The binder covers a surface built mostly of β-strands on a DUF2917 family protein from Aquitalea. It is an antibody Fv, with residues numbered sequentially along each chain. All structures here are computed, and each change in binding is a model's prediction about the interface, not a measurement.

Target sequence: MSTLILRQGEVMRLSGQLPLSLQVAQGRIWISYCGQDVILRRGDCWQPGQARGEILLLEAMNGPAALELQLTGQHAPLRLASCN

Starting design: VH: QVQLVQSGGEVKKPGASVKVSCKASGYDFLVYPISWVRQAPGQGLEWMGWIMPLLSNTNYEQKFQGRVTMTTDTSTGTAYMELRSLTSDDTAVYYCARARDGEVVMDGHNAMGVWGQGTTVTVSS VL: DIQLTQSPDSLAVSLGERATINCKSSQSLVIWYNNKDGLAWYQQKPGQPPKLLIYWASTRESGVPDRFSGSGSGTDFTLTISSLQAEDVAVYYCQQYDSSPLTFGGGTKVDIK

At the outset, the heavy chain's CDR-H1 and CDR-H2 loops lie around target I5 and P64, while CDR-H3 pairs with the target's first strand. The light chain's CDR-L1 reaches target L78, R79 and L80. Each round mutates the template, meaning the best design so far, and is compared with it.

## Round 1

Q: Assume heavy Y32->T / heavy L55->F / light Y33->H are introduced. Is binding predicted to drop?

A: Yes, it is predicted to drop sharply. In the template, heavy Y32 hydrogen-bonds to target R7 and rests against it, heavy L55 touches target A66, and light Y33 lies on target L80 and pairs with its backbone. The variant cannot be placed reliably, and no single mutation can be blamed.

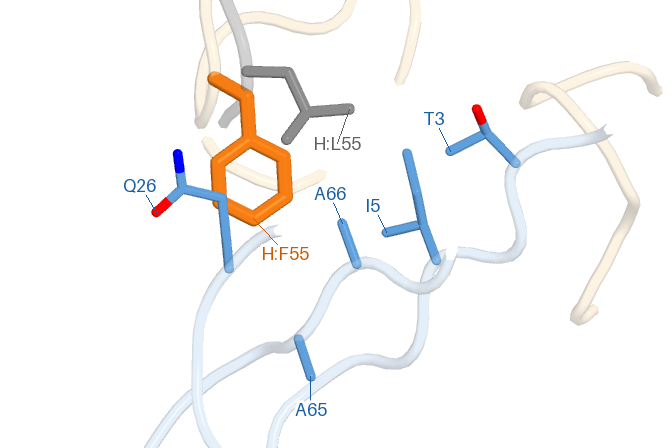
Heavy L55->F near target A65 and A66, with the old side chain gray, the new one orange and target residues blue. Only one of the repeated predictions is pictured each time, with dashes for its possible hydrogen bonds; the description keeps to bonds found in a majority of the models.

## Round 2

Q: In the computational model, does heavy E103->Y tighten or loosen the complex?

A: It loosens the modelled complex greatly. Heavy E103, in CDR-H3, lies against target M12, L80 and S82 and hydrogen-bonds to the S82 backbone. The tyrosine variant's position is uncertain, but a rigid ring may be a poor substitute for glutamate's flexible, polar reach.

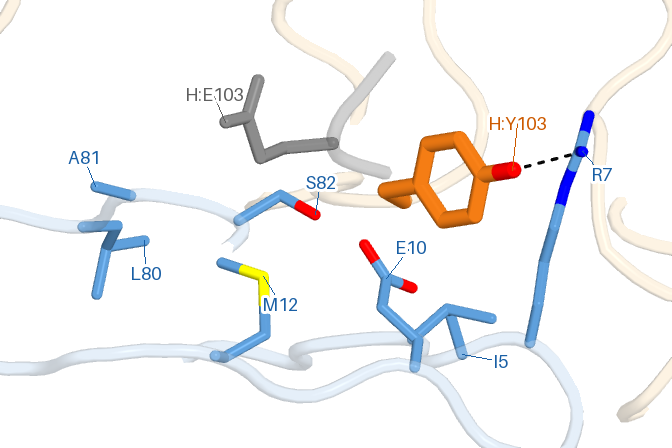
Heavy E103->Y near target M12, L80 and S82.

## Round 3

Q: Claim: the heavy L55->F variant and the template are predicted to bind about equally. True or false?

A: False; predicted binding is far worse. Leucine in CDR-H2 meets the small target A66, where an aromatic ring may not fit, though no dependable structure confirms this. This mutation alone could account for round 1.

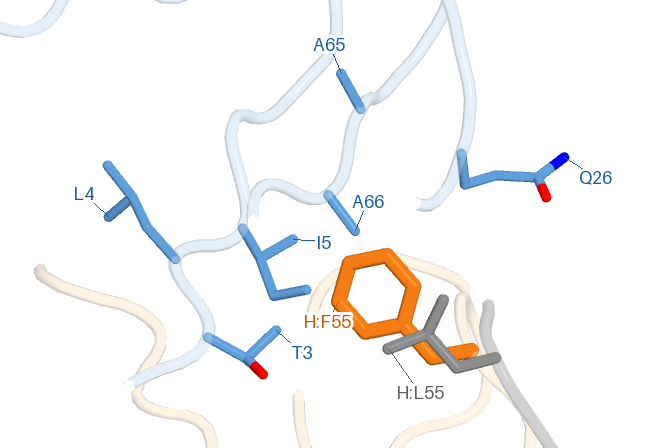
Heavy L55->F, laid onto the template's pose, near target A65 and A66.

## Round 4

Q: With light Y33->L in place, is binding predicted to drop?

A: Yes, a drop is predicted. Leucine could in principle keep the backbone hydrogen bond to target L80, so tyrosine's broad ring may be what matters against that hydrophobic residue. The variant's own contacts are too uncertain to tell.

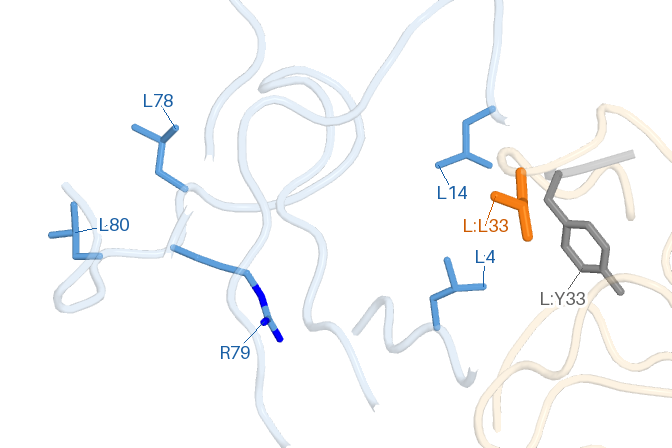
Light Y33->L near target L78, R79 and L80.

## Round 5

Q: Do heavy V31->N / heavy G102->P / light Y33->V tighten or loosen the modelled complex?

A: They loosen it greatly in the model, leaving no reliable arrangement. Heavy V31 normally nestles among target I5, R7 and P64, heavy G102 grazes target R7, and light Y33 covers target L80. Added polarity, a stiffer loop and a lost ring are all possible causes.

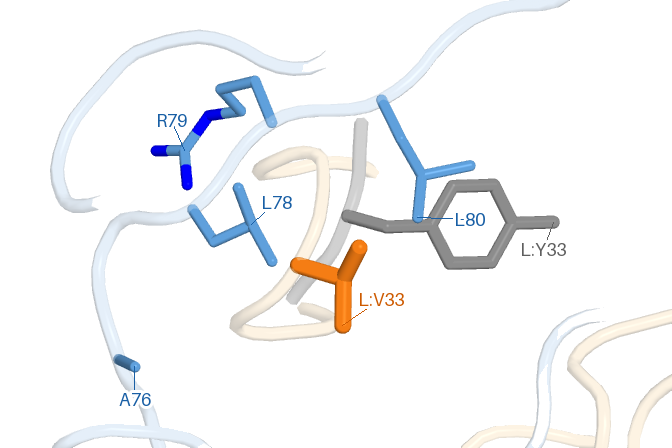
Light Y33->V, laid onto the template's pose, near target R79 and L80.

## Round 6

Q: Claim: heavy G102->A leaves predicted binding about the same. True or false?

A: False; the variant is predicted to bind far worse, with no trustworthy placement. Glycine only brushes target R7, so contacts do not explain the loss. CDR-H3 may need a backbone shape that glycine allows and alanine or proline resists.

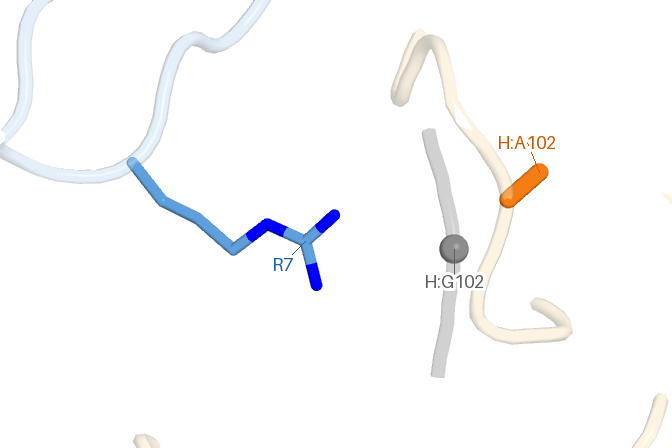
Heavy G102->A near target R7.

## Round 7

Q: Suppose heavy V104->W is introduced. Is binding predicted to drop?

A: Yes, it is predicted to drop. Valine rests on target I5 and pairs with it backbone to backbone. Tryptophan instead reaches target L4, M12 and L80, and hydrogen-bonds to the I5 backbone without that pairing. Heavy L55 gains target A25, while light W32 loses target L80. The added bulk apparently does not repay the disturbed strand pairing.

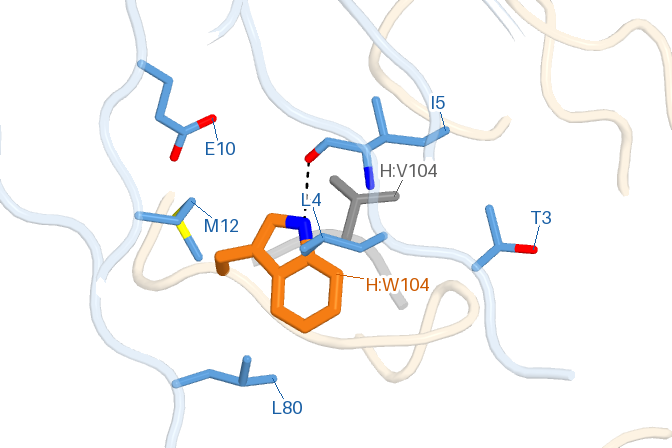
Heavy V104->W near target L4, I5, M12 and L80, with the old binder laid onto the new pose.

## Round 8

Q: In the model, does heavy E103->G tighten or loosen the complex?

A: It loosens the modelled complex. Glutamate's contacts with target M12, L80 and S82 give way to glancing ones with target I5, L6, R7 and E10. Light W32 also loses its backbone hydrogen bond to target R79. Since tyrosine fares poorly too, glutamate's particular shape and polarity seem to suit this template.

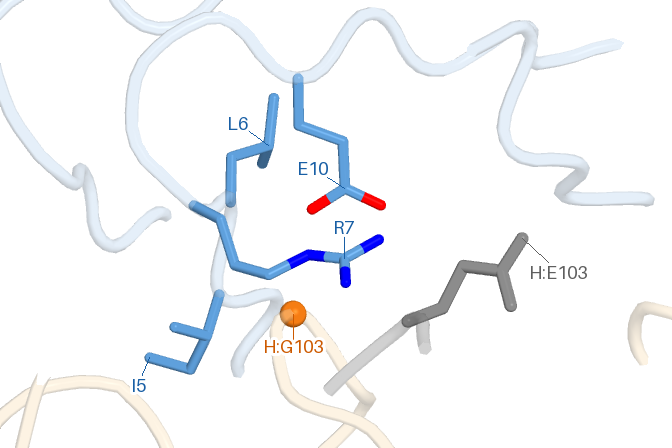
Heavy E103->G near target I5, L6, R7 and E10, with the old binder laid onto the new pose.

## Round 9

Q: Claim: the heavy V31->R / heavy E103->N / light Y33->F variant and the template are predicted to bind about equally. True or false?

A: False; predicted binding is far worse, and the variant's placement is unresolved. Arginine brings positive charge near target R7, asparagine may fall short of target S82, and phenylalanine keeps the ring that meets target L80 but lacks its hydroxyl. Their effects cannot be separated.

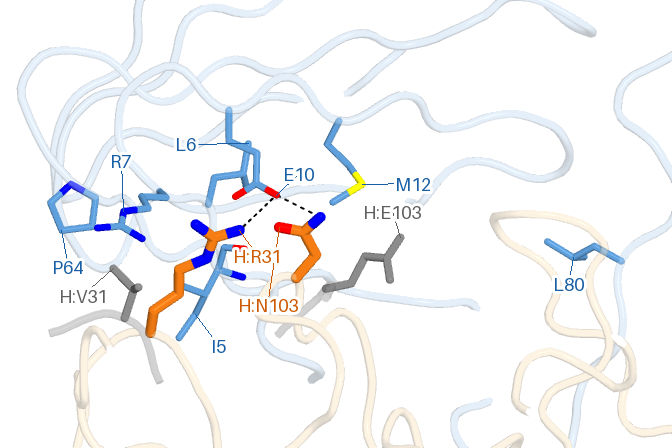
Heavy E103->N / heavy V31->R near target I5, R7, M12 and P64.

## Round 10

Q: Assume heavy L54->K is introduced. Is binding predicted to drop?

A: Yes, a steep drop is predicted. This CDR-H2 leucine sits among target I5, Q26, P64 and A65, a largely nonpolar patch. Burying lysine's charge there is probably costly, although the variant yields no reliable structure.

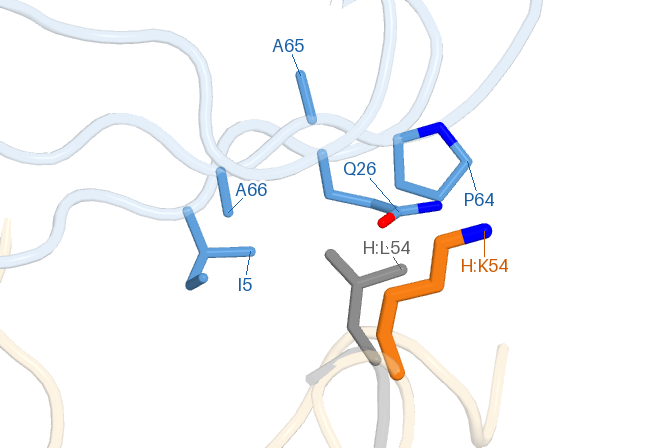
Heavy L54->K, laid onto the template's pose, near target I5, Q26, P64 and A65.

## Round 11

Q: Does heavy M106->E tighten or loosen the computed complex?

A: It loosens the computed complex greatly. Methionine lies across target T3 and I5 and pairs with the T3 backbone. Glutamate's contacts are unknown, but a carboxylate likely suits this strand surface less well than a hydrophobic side chain.

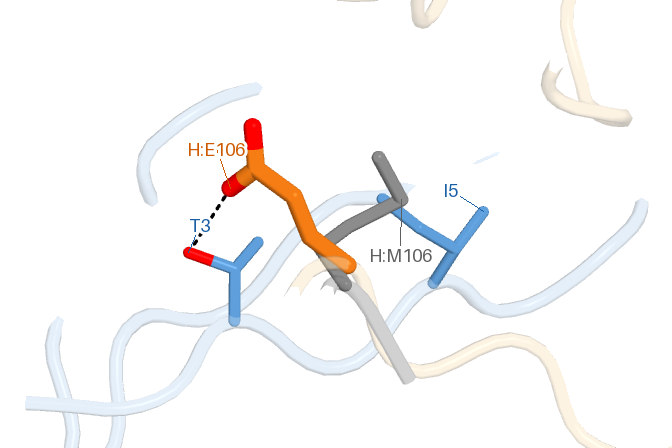
Heavy M106->E near target T3 and I5.

## Round 12

Q: Claim: heavy M106->F / heavy D107->N / light N35->G leave predicted binding about the same. True or false?

A: False; the variant is predicted to bind better and becomes the template. Heavy F106 lies against target S2, T3, L4 and L80, giving up methionine's contact with I5. Heavy 107, previously without a lasting contact, now takes over the backbone pairing with target T3. As asparagine, it also hydrogen-bonds to the T3 backbone and to target S2, against which it rests.

Light 35 only skims target R79, before and after. Elsewhere, heavy L55 gains target A25 and light W32 loses target L80. The heavy pair plausibly anchors the start of the strand better, but no mutation here is tested alone.

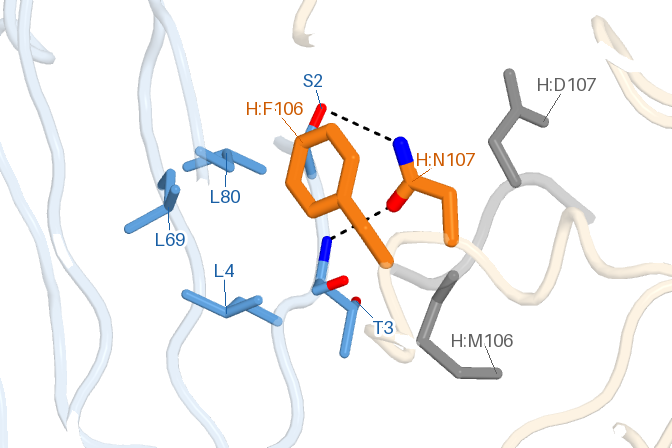
Heavy M106->F / heavy D107->N near target S2, T3, L4 and L80, with the old binder laid onto the new pose.

## Round 13

Q: If heavy G102->Q / heavy F106->R / light W32->Y are introduced, is binding predicted to drop?

A: Yes, it is predicted to drop sharply, with no dependable pose. The variant loses the glycine near target R7, puts a charge where phenylalanine meets target L4 and L80, and shrinks the ring on target L71 and L78. The heavy mutations echo rounds 6 and 11, though individual blame is uncertain.

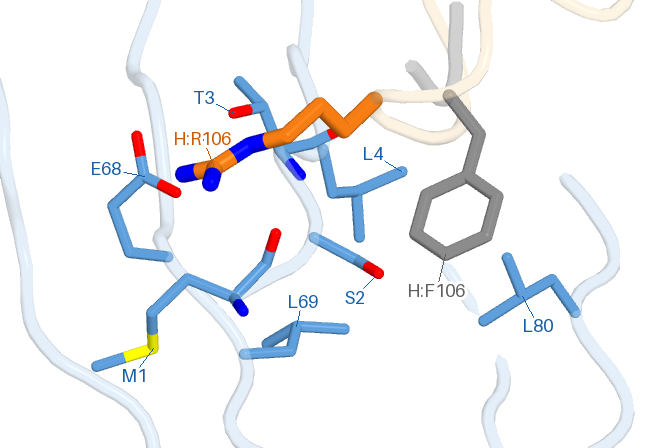
Heavy F106->R, laid onto the template's pose, near target T3, L4 and L80.

## Round 14

Q: In the computational model, does light W32->S tighten or loosen the complex?

A: It tightens the modelled complex, and the mutation joins the template. Serine gives up tryptophan's contacts with target L71 and L78 but keeps the backbone hydrogen bond to target R79. Heavy M52 gains target T3. The large ring is evidently dispensable here, and removing it may let the binder settle more comfortably.

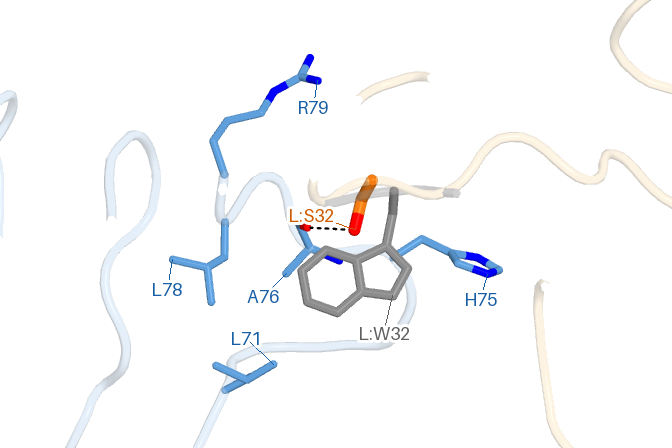
Light W32->S near target L71, L78 and R79.

## Round 15

Q: Claim: the heavy A99->G variant and the template are predicted to bind about equally. True or false?

A: True, about equally in the model, so the template stays. Neither residue at this CDR-H3 position keeps contact with the target, and the methyl group seems to matter little.

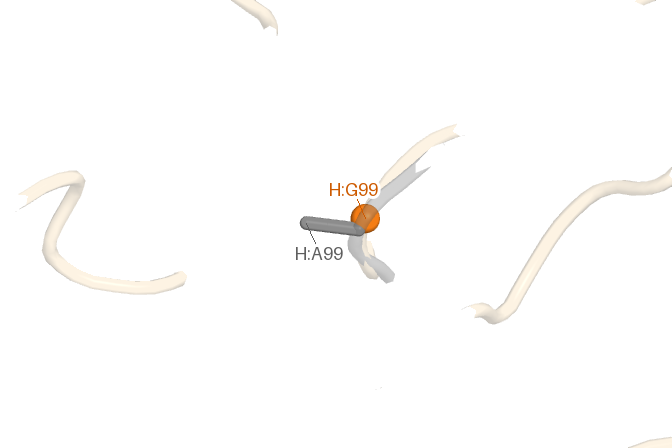
Heavy A99->G, with no target residue close enough to draw.

## Round 16

Q: Suppose light I31->V is introduced. Is binding predicted to drop?

A: No, it is predicted to rise, and valine is carried forward. Neither residue touches the target consistently, so contacts do not explain the gain. The smaller side chain might help CDR-L1 position its neighbours, light S32 and Y33.

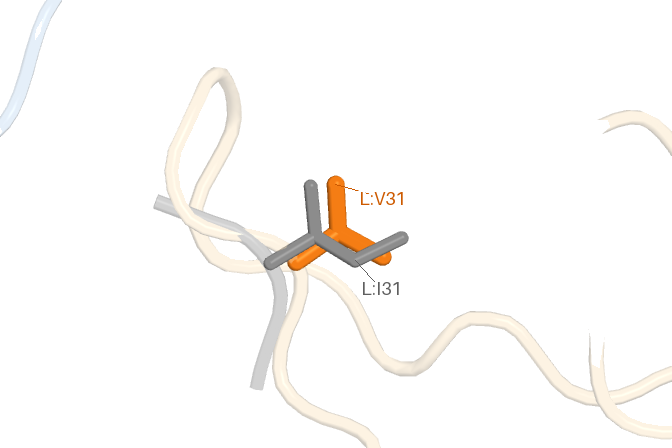
Light I31->V, with no target residue close enough to draw.

## Round 17

Q: On the updated template, does heavy A99->G tighten or loosen the modelled complex?

A: Neither; the modelled binding is essentially unchanged. The position again has no stable contact with the target, and alanine stays.

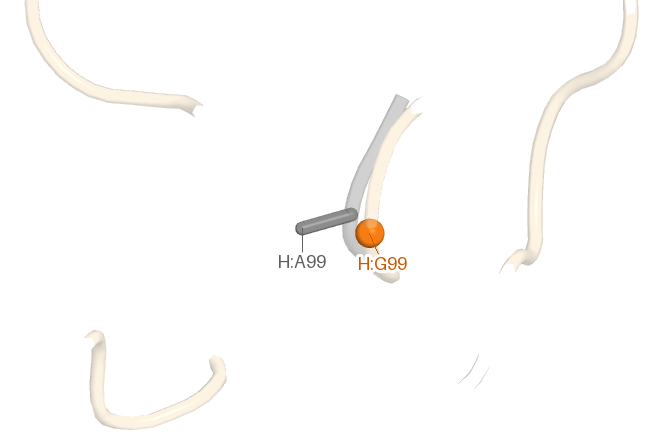
Heavy A99->G, again with no target residue near enough to show.

## Round 18

Q: Claim: heavy L55->E / heavy E103->I / light Y33->G leave predicted binding about the same. True or false?

A: False; the variant is predicted to bind far worse and cannot be placed with confidence. Heavy L55 rests on target A25 and A66, an unpromising site for a charge. Heavy E103 by now makes a backbone hydrogen bond to target R7, which a branched side chain might disturb. Glycine at light 33 removes the ring from target L80. Any of these could contribute.

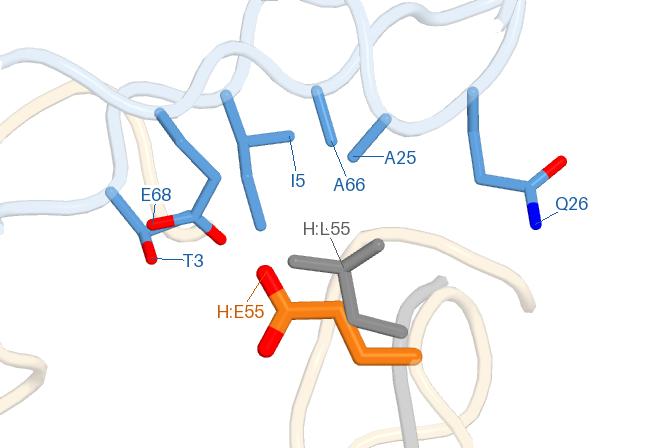
Heavy L55->E near target A25, Q26 and A66.

## What this target wants

The best design comes from round 16 and carries heavy M106->F / heavy D107->N / light I31->V / light W32->S / light N35->G. It is predicted to bind far better than the start, with a confidently modelled interface.

Its sequence: VH: QVQLVQSGGEVKKPGASVKVSCKASGYDFLVYPISWVRQAPGQGLEWMGWIMPLLSNTNYEQKFQGRVTMTTDTSTGTAYMELRSLTSDDTAVYYCARARDGEVVFNGHNAMGVWGQGTTVTVSS VL: DIQLTQSPDSLAVSLGERATINCKSSQSLVVSYNGKDGLAWYQQKPGQPPKLLIYWASTRESGVPDRFSGSGSGTDFTLTISSLQAEDVAVYYCQQYDSSPLTFGGGTKVDIK

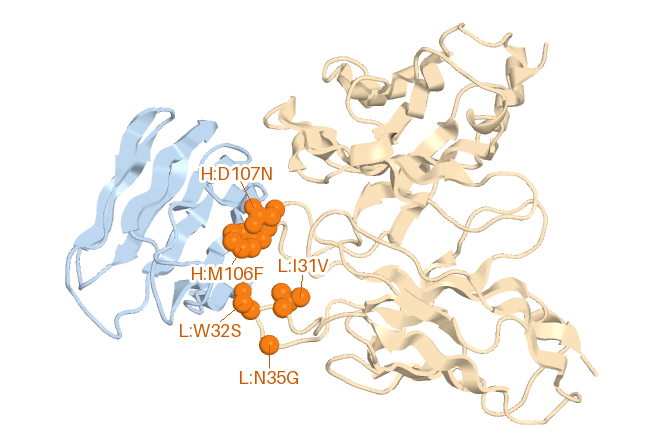
The whole final complex, with the target pale blue, the binder pale orange and side chains that differ from the start as orange spheres.

The predictions favor backbone pairing along the target's first strand. Heavy N107 pairs with target T3 and heavy V105 with target I5, each one position along from the original partner, while the backbones of heavy G102 and E103 hydrogen-bond to target R7. Side chains flank this pairing: hydrophobic heavy V104 on target M12, aromatic heavy F106 on target L4 and L80, and neutral, polar heavy N107 at target S2.

They also favor medium-sized hydrophobic residues at heavy 30, 31, 52, 54 and 55, covering the patch around target I5, A25, P64 and A66. On the light chain, they favor a small residue at 32 and tyrosine at 33, holding the backbone of target R79 and L80.

The computed results argue against charge at heavy 54 or 106, large rings at heavy 55 or 104, and replacing heavy G102, heavy E103 or light Y33. The single-mutation evidence for those cautions all comes from the starting template.